Substitutions in a minibinder against a Nocardiopsis DUF5642 protein

The target is a DUF5642 domain-containing protein from Nocardiopsis.

Target sequence: MRSCHRPPRSHRVDAGHKGNLAILPPFSRPGLRTTAAAALALGLTACGGGGAEAQGDADQLHEAQLLQFQDVTQLSEGGESGAYSELTTVQYSAEIRDGTELDKPECVDATNRWGDLDTVQDAPTSVATYEWEKGVVTSLLVQLPSEEASEALDETPPADCSEYTATYEDGTSSEYSVGDLDLQEVGDESRAHSIDVETDGELSSMISVLYRNDGVLGTTSVIGDGDPAEYEEMLVGFTEAAIDRQNQTLG

Starting minibinder: RRRREREKEILAKMAQIFALMGNEMLVGVVLKMLEEIDDDDDDDDSERLRRLFRIFVRIFFRRR

The predicted pose of the binder on its target:
């Protein structure tokens, strides 16, 4: 039965809703309420068969994540694997985005528009997080046919989305700036970008590399307060090592 | 407690920013940190998440 689907990721303004409380307590979302009601609804809505088939492939993909690169070490508590649309972190991120108003609504998913593709929704996916003294590193792997992974990599931010303002449900705002990075190419093809976010006078920054290794679409990101050149060098080294492990494990 | 409520507010703000940065992995880490705040278990996994929380606070609230 292939009529089961989750709605495409879409921007939705939910005026009048309690902003920060929509993502707030895990006790009101993930533990009791989500398990009791959402698990039953997800089972009926998501056609559990699709998720179960992708789970085995996603577990294999998760084994292909780096355990360590230099002093960057995988955090076991930060990992998840399964079909992309079934991942808790993907669903919760979508809920936050749905509750956020942008001055440019089309920019709500500007840096991960590939996540809206139908071919990605059921794809085996693995996420991992790494602790590093100089920041936090994340790695997302999605298994797709090579041509579809290449098309997903082409889902670049719209030109208008180089700057935008987001107003969260609690009424506070952040200003986002997205820039292209000229980074050494990794894998079969790659691109890189940076995101700067200013909130209440405080600036935070993230640098990401999106790449393809045959039928693996990958994203390596670092967020931190250090030297951008050092981050760029680490991202290239990490991603090259990740590709080597993928080739050894999946290959 | 007042400290728990402040930490939950900081985590909620981080999750909002991470989601709009398009980094779903970091949103998931914040979810686990929120679970640990309400969980009275003090295990080794809690220690690593607390270390990450301090790194996030440094990143978002640093001054030069």
């Amino acid at each position: 039965m292939r009529s089961c689907h989750r709605p495409p990721r879409s921007h939705r303004v939910d005026a009048g809703h309690k902003g920060n409380l929509a993502i707030l307590p895990p006790f009101s979302r993930p533990g009791l309420r989500t398990t009791a009601a959402a698990a039953l609804a997800l089972g009926l809505t998501a056609c559990g068969g699709g998720g179960a088939e992708a789970q085995g492939d996603a577990d294999q993909l998760h084994e292909a994540q780096l355990l360590q690169f230099q002093d960057v070490t995988q955090l076991s508590e930060g990992g998840e694997s399964g079909a992309y649309s079934e991942l808790t972190t993907v669903q919760y991120s979508a809920e936050i985005r749905d509750g956020t108003e942008l001055d440019k609504p089309e920019c709500v998913d500007a840096t991960n528009r590939w996540g809206d593709l139908d071919t990605v929704q059921d794809a085996p996916t693995s996420v991992a997080t790494y602790e590093w003294e100089k920041g936090v590193v994340t790695s997302l792997l999605v298994q797709l046919p090579s041509e579809e992974a290449s098309e997903a990599l082409d889902e670049t931010p719209p030109a208008d989305c180089s700057e935008y303002t987001a107003t969260y449900e609690d009424g506070t705002s952040s200003e986002y700036s997205v820039g292209d990075l000229d980074l050494q190419e990794v894998g079969d093809e790659s691109r890189a970008h940076s995101i700067d976010v200013e909130t209440d006078g405080e600036l935070s920054s993230m640098i990401s590399v999106l790449y393809r290794n045959d039928g693996v679409l990958g994203t390596t990101s670092v967020i931190g307060d250090g030297d951008p050149a050092e981050y760029e060098e680490m991202l290239v080294g990490f991603t090259e090592a990740a590709i080597d492990r993928q080739n050894q494990t999946l290959g | 407690r007042r400290r728990r409520e402040r930490e939950k507010e900081i985590l909620a703000k981080m999750a909002q920013i991470f989601a709009l940065m398009g980094n779903e992995m970091l949103v998931g880490v914040v979810l686990k940190m929120l679970e640990e705040i309400d969980d009275d278990d003090d295990d080794d996994d809690s220690e690593r998440l607390r270390r990450l929380f301090r790194i996030f606070v440094r990143i978002f609230f640093r001054r030069r």

All structures and binding effects described here come from computational prediction, not from experiments at the bench.

Mutant 1 combines p.Phe18Val and p.Leu31Ile. The binder's Phe18, in helix 1, rests against target Ile223, and its Leu31, in helix 2, against target Tyr92. The pair is computed to be strongly unfavorable, so the starting design remains the incumbent. No reliable binding mode emerges. Both new side chains are beta-branched and may fit these helices poorly, but their effects cannot be separated.

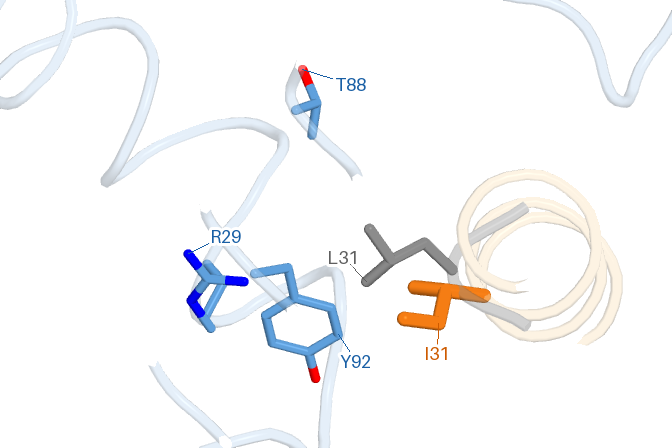
p.Leu31Ile overlaid on the incumbent's pose near target Thr88 and Tyr92, with the old side chain gray, the new one orange and target residues blue. These views use one predicted model apiece and draw its polar contacts as dashes; the text goes by what most predictions agree on, which may be fewer bonds.

Mutant 2 carries p.Ile17Leu, p.Met25Asn and p.Ile59Tyr. Binder Ile17 touches target Val197, Met25 lies against target Val127, Thr138 and Leu140, and Ile59, in helix 3, meets target Ile223 and Gly224. Predicted affinity is essentially unchanged, and the incumbent stays. Leu17 only grazes the target, while Asn25 hydrogen bonds to the target backbone at Ala128 and Ser139, and Tyr59 does so at Lys134 and Gly135. The added polar contacts may offset lost hydrophobic packing.

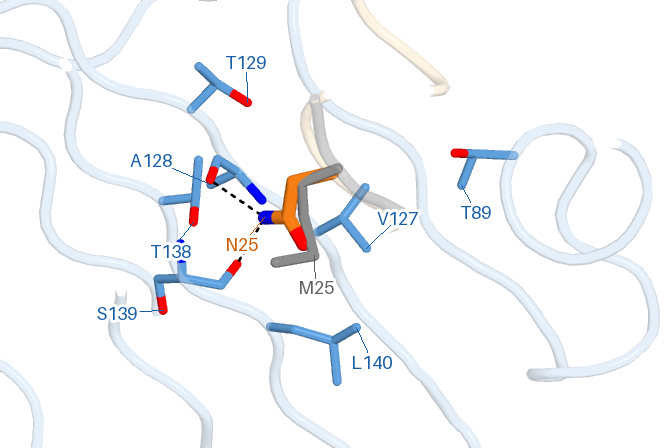
p.Met25Asn with target Val127, Ala128, Thr138, Ser139 and Leu140.

Mutant 3 is p.Arg63Ile, in the binder's C-terminal tail, where the arginine forms a salt bridge with target Glu202. The result is a large predicted loss, and it is discarded. The complex cannot be modelled with confidence. Isoleucine cannot pair with a carboxylate, which may contribute, though one tail contact hardly explains so large an effect.

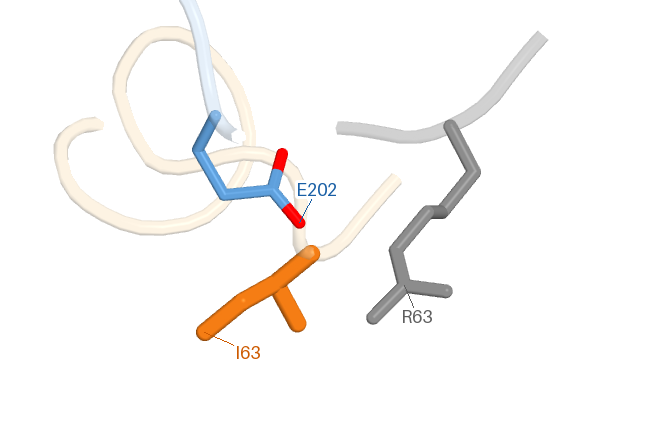
p.Arg63Ile overlaid on the incumbent's pose beside target Glu202.

Mutant 4 is p.Leu20Ser, replacing a helix 1 leucine that sits among target Thr100, Tyr168 and Tyr176. It is a poorer predicted binder and is dropped. Ser20 still touches target Tyr176 and makes a backbone hydrogen bond with target Tyr164, but loses the other packing. A small polar residue probably leaves this partly aromatic pocket underfilled.

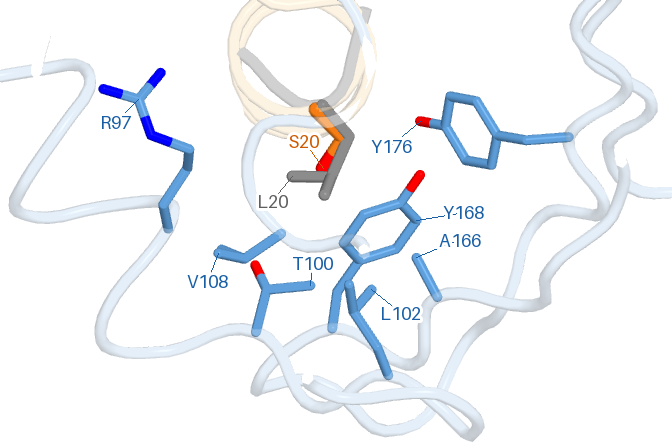
p.Leu20Ser with target Thr100, Tyr168 and Tyr176.

Mutant 5, p.Leu31Gln, changes only the binder leucine that leans on target Tyr92. It is predicted to bind far more weakly and is set aside. No dependable docking arrangement remains. Leucine's nonpolar surface likely suits the tyrosine ring, or supports the binder's own fold, in a way an amide cannot.

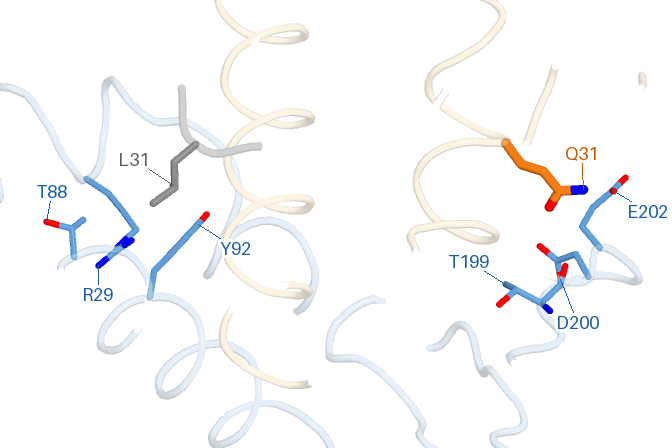
p.Leu31Gln overlaid on the incumbent's pose, with target residues including Thr88 and Tyr92.

Mutant 6 brings together p.Leu49Ile, p.Phe61Leu and p.Arg63Phe. Binder Leu49 contacts target Glu77, Phe61 brushes target Glu202, and Arg63 pairs with that same glutamate. Predicted affinity is much lower, and none is kept. The binder's placement becomes uncertain. A hydrophobic residue at 63 echoes mutant 3, although the helix 3 substitutions could also contribute.

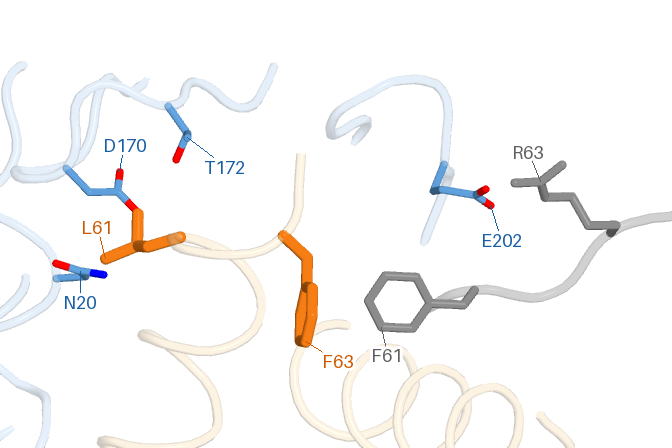
p.Arg63Phe and p.Phe61Leu overlaid on the incumbent's pose, with target residues including Glu202.

Mutant 7 is p.Glu24Pro, at the start of binder helix 2. The glutamate hydrogen bonds to target Tyr84 and Asn112, has a backbone hydrogen bond with target Thr89 and forms a salt bridge with target Arg97. This substitution is computed to be very unfavorable and is rejected. There is no trustworthy pose to inspect, but proline lacks both the carboxylate and a backbone NH, so it probably dismantles this network.

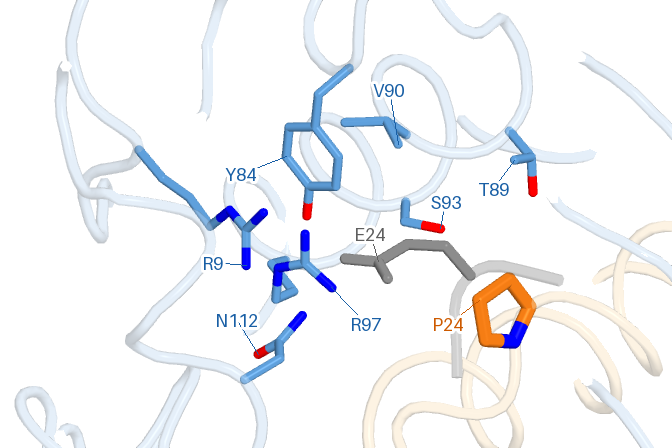
p.Glu24Pro overlaid on the incumbent's pose amid target Tyr84, Thr89, Arg97 and Asn112.

Mutant 8 has p.Gln16Leu, p.Glu24Arg and p.Phe61Gly. Binder Gln16 lies against target Ile96 and Tyr168, Glu24 holds the network just described, and Phe61 skims target Glu202. Together they give a large predicted loss, leaving the incumbent in place. Leu16 keeps the same neighbors, and Gly61 makes no consistent contact. Arg24 finds a salt bridge with target Asp109, but loses the bond to target Asn112 and puts positive charge near target Arg97. That charge reversal is a plausible cause, though it is not isolated.

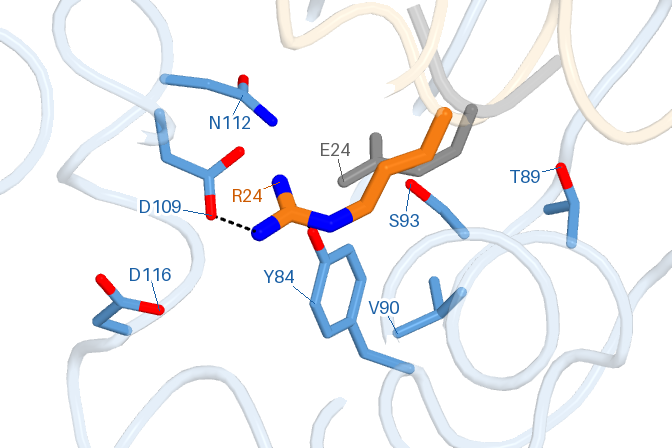
p.Glu24Arg with target Tyr84, Thr89, Asp109 and Asn112.

Mutant 9 is p.Leu20Ile, again at the binder leucine beside target Thr100, Tyr168 and Tyr176. It is predicted to bind more tightly and becomes the incumbent. Ile20 retains the threonine and Tyr176, trading Tyr168 for target Arg97. Taken with the serine result, this suggests that the pocket needs hydrophobic bulk and that isoleucine's shape fits it better.

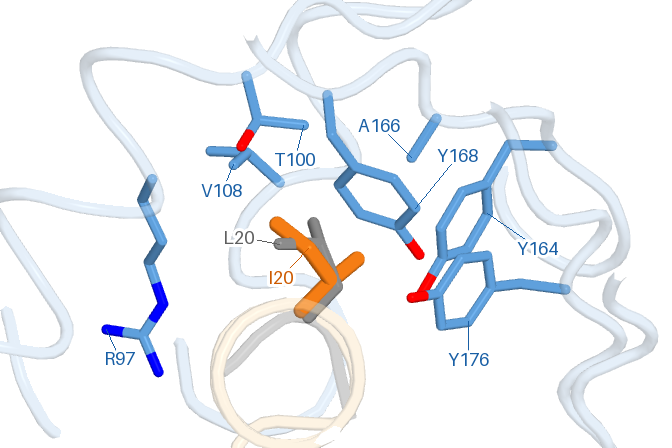
p.Leu20Ile with target Arg97, Thr100, Tyr168 and Tyr176.

Mutant 10, p.Gly22Pro, alters the loop between binder helices 1 and 2, where the glycine lightly touches target Arg97, Thr111 and Asn112. It is a far poorer predicted binder and is not retained. The prediction settles on no convincing pose. The turn may need backbone angles open to glycine but closed to proline, and distorting it could displace binder Met21 and Glu24.

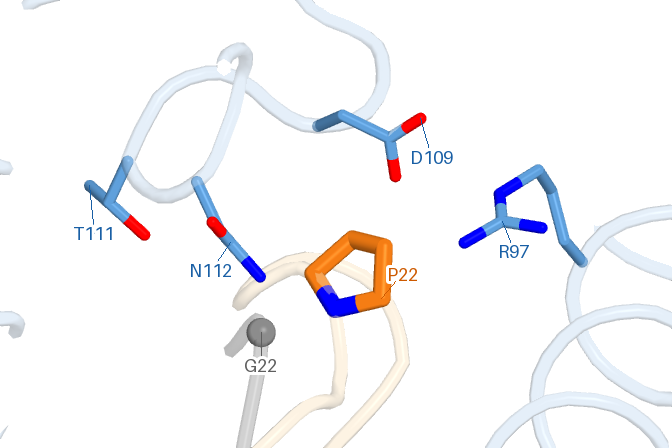
p.Gly22Pro with target Arg97, Asp109, Thr111 and Asn112.

Mutant 11 combines p.Phe18Trp, p.Leu49Ala and p.Leu52Met. In the incumbent, binder Phe18 just reaches target Ile223, Leu49 meets target Glu77, and Leu52 lies against target Glu131 and Val136. Predicted affinity is sharply lower, so all are dropped. No credible complex is obtained. Reshaping several hydrophobic residues may disturb the binder's helical bundle, but the contacts do not identify a cause.

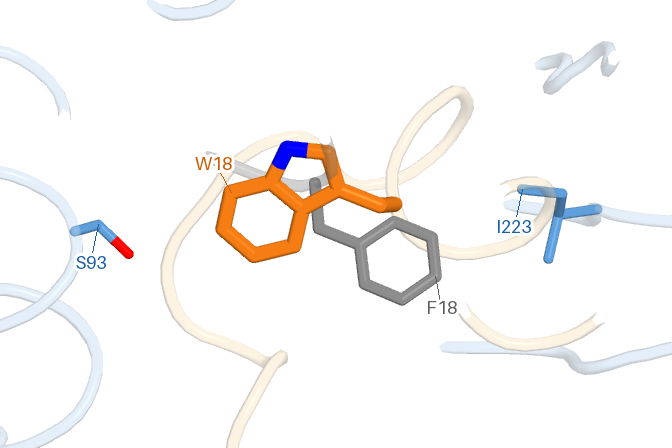
p.Phe18Trp overlaid on the incumbent's pose near target Ser93 and Ile223.

Mutant 12 pairs p.Phe60Tyr with p.Arg63Gln. Binder Phe60 rests on target Ser204 and Ile223, and Arg63 lies against target Glu202. The combination is computed to be unfavorable, and the incumbent holds. Tyr60 contacts target Thr199 instead, while Gln63 has no lasting partner. Either the hydroxyl shifting the ring away from target Ile223 or the missing positive charge could be responsible.

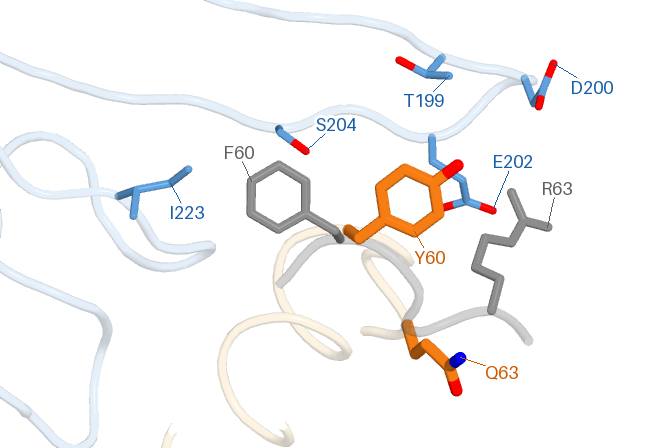
p.Phe60Tyr and p.Arg63Gln with target Thr199, Glu202, Ser204 and Ile223.

Mutant 13 introduces p.Ala15Met and p.Ala19Glu in helix 1. Binder Ala15 grazes target Ile96, while Ala19 nestles against target Ser93 and Ile96 and has a backbone hydrogen bond with target Arg97. A large predicted loss follows, and neither is kept. Met15 now packs against the isoleucine. Glu19 hydrogen bonds to the serine and forms a salt bridge with the arginine, but also approaches target Asp109. Crowding or charge repulsion may outweigh the new contacts.

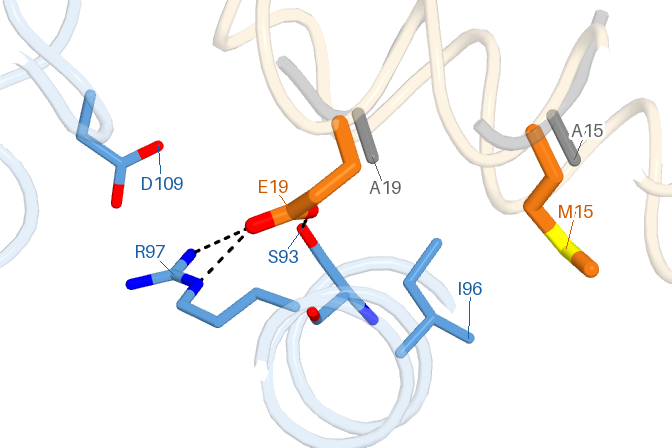
p.Ala19Glu and p.Ala15Met with target Ser93, Ile96, Arg97 and Asp109.

Mutant 14 carries p.Ile17Ala, p.Asp45Gly and p.Arg63Gln. Binder Ile17 touches target Val197, the loop residue Asp45 sits close to the like-charged target Glu77, and Arg63 contacts target Glu202. This mutant is predicted to bind more weakly and goes no further. Each replacement makes only marginal contact, and binder Lys13 loses its hydrogen bond to target Thr172. Any relief from removing the acid is apparently outweighed by the losses.

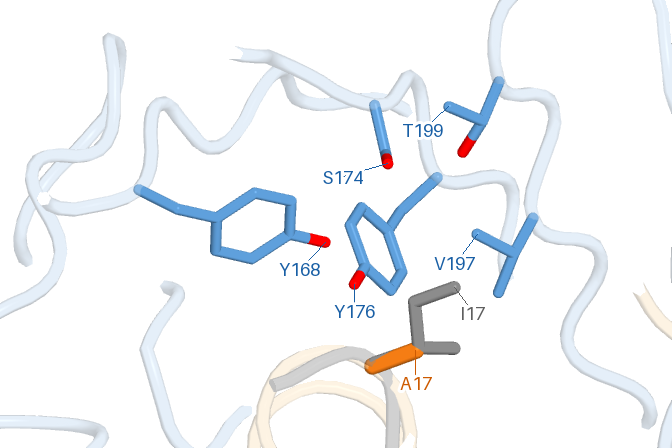
p.Ile17Ala with target Tyr168, Tyr176 and Val197.

Mutant 15 combines p.Lys13Arg and p.Leu52Ile. Binder Lys13, in helix 1, lies along target Tyr168, forms a salt bridge with Asp170 and hydrogen bonds to Thr172; binder Leu52 contacts target Glu131 and Val136. The pair yields a predicted gain, and both enter the incumbent. Arg13 keeps the salt bridge and rests against the tyrosine and threonine. Ile52 adds target Leu75, and binder Arg48 gains hydrogen bonds to target Thr73 and Gln74. Either substitution may improve the fit, since each preserves the original chemistry in a new shape.

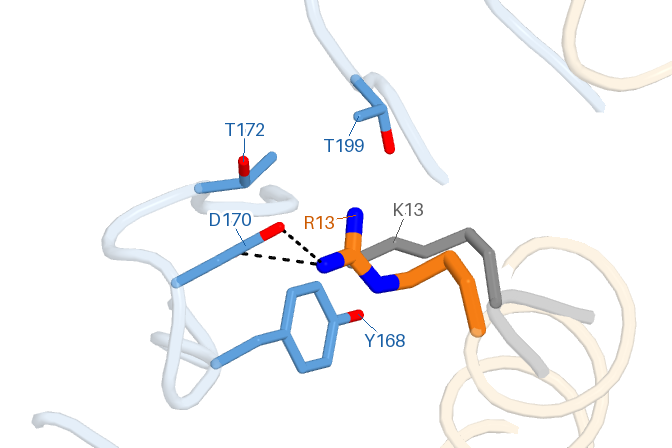
p.Lys13Arg with target Tyr168, Asp170 and Thr172.

Mutant 16 has p.Gln16Glu, p.Met25Thr and p.Arg48Ser. Binder Gln16 touches target Ile96 and Tyr168, and Met25 touches target Val127, Thr138 and Leu140. Binder Arg48 bonds to target Thr73 and Gln74, lies on Leu75 and pairs with Glu131. Predicted affinity is higher, and all three are carried forward. Glu16 keeps the same neighbors, Thr25 no longer reaches target Leu140, and Ser48 makes only faint contact. Binder Arg51 and Ile55 gain packing against target Glu131 and Val136, respectively. Helix 3 may settle more closely, but the contacts do not clearly explain the gain.

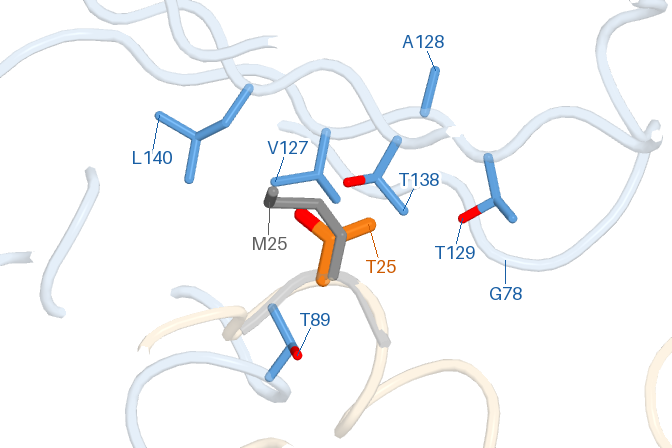
p.Met25Thr with target Val127, Thr138 and Leu140.

The best design overall is mutant 16, a far better predicted binder than the start, with a confidently modelled interface. It carries p.Lys13Arg, p.Gln16Glu, p.Leu20Ile, p.Met25Thr, p.Arg48Ser and p.Leu52Ile.

Final sequence: RRRREREKEILARMAEIFAIMGNETLVGVVLKMLEEIDDDDDDDDSESLRRIFRIFVRIFFRRR

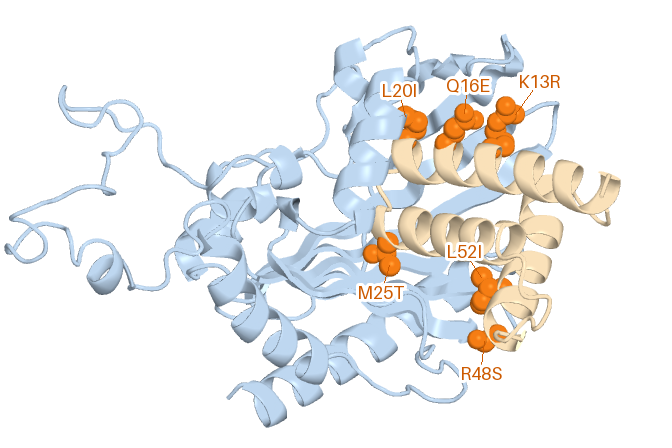
The whole final complex, with the target pale blue, the binder pale orange and side chains that differ from the start as orange spheres.

Against this target, the predictions favor a hydrophobic interface with well-placed charges. On the binder, they favor isoleucine at 20 against target Thr100 and Tyr176, glutamate at 24 beside target Tyr84, Arg97 and Asn112, leucine at 31 against target Tyr92, and glycine at 22. Binder Met21, never varied, contacts target Ile195, Val197, Met206 and Ile223. The best design also keeps binder Ile17, Phe18, Ala19 and Phe60, though these were only changed in combinations.

Around that center, the predictions favor a basic residue at binder position 13 for target Asp170, an aliphatic one at 52 for target Leu75 and Val136, and an arginine-rich tail near target Glu202, where binder Arg64 finally supplies the salt bridge. Binder position 25 accepts smaller polar residues, and 48 can do without arginine, at least in the combinations tried.

The predictions argue against proline at binder positions 22 and 24, serine at 20, glutamine at 31 and hydrophobic replacements at 63. Less certainly, they disfavor arginine at 24 and glutamate at 19, both of which gain a salt bridge but land beside a like charge.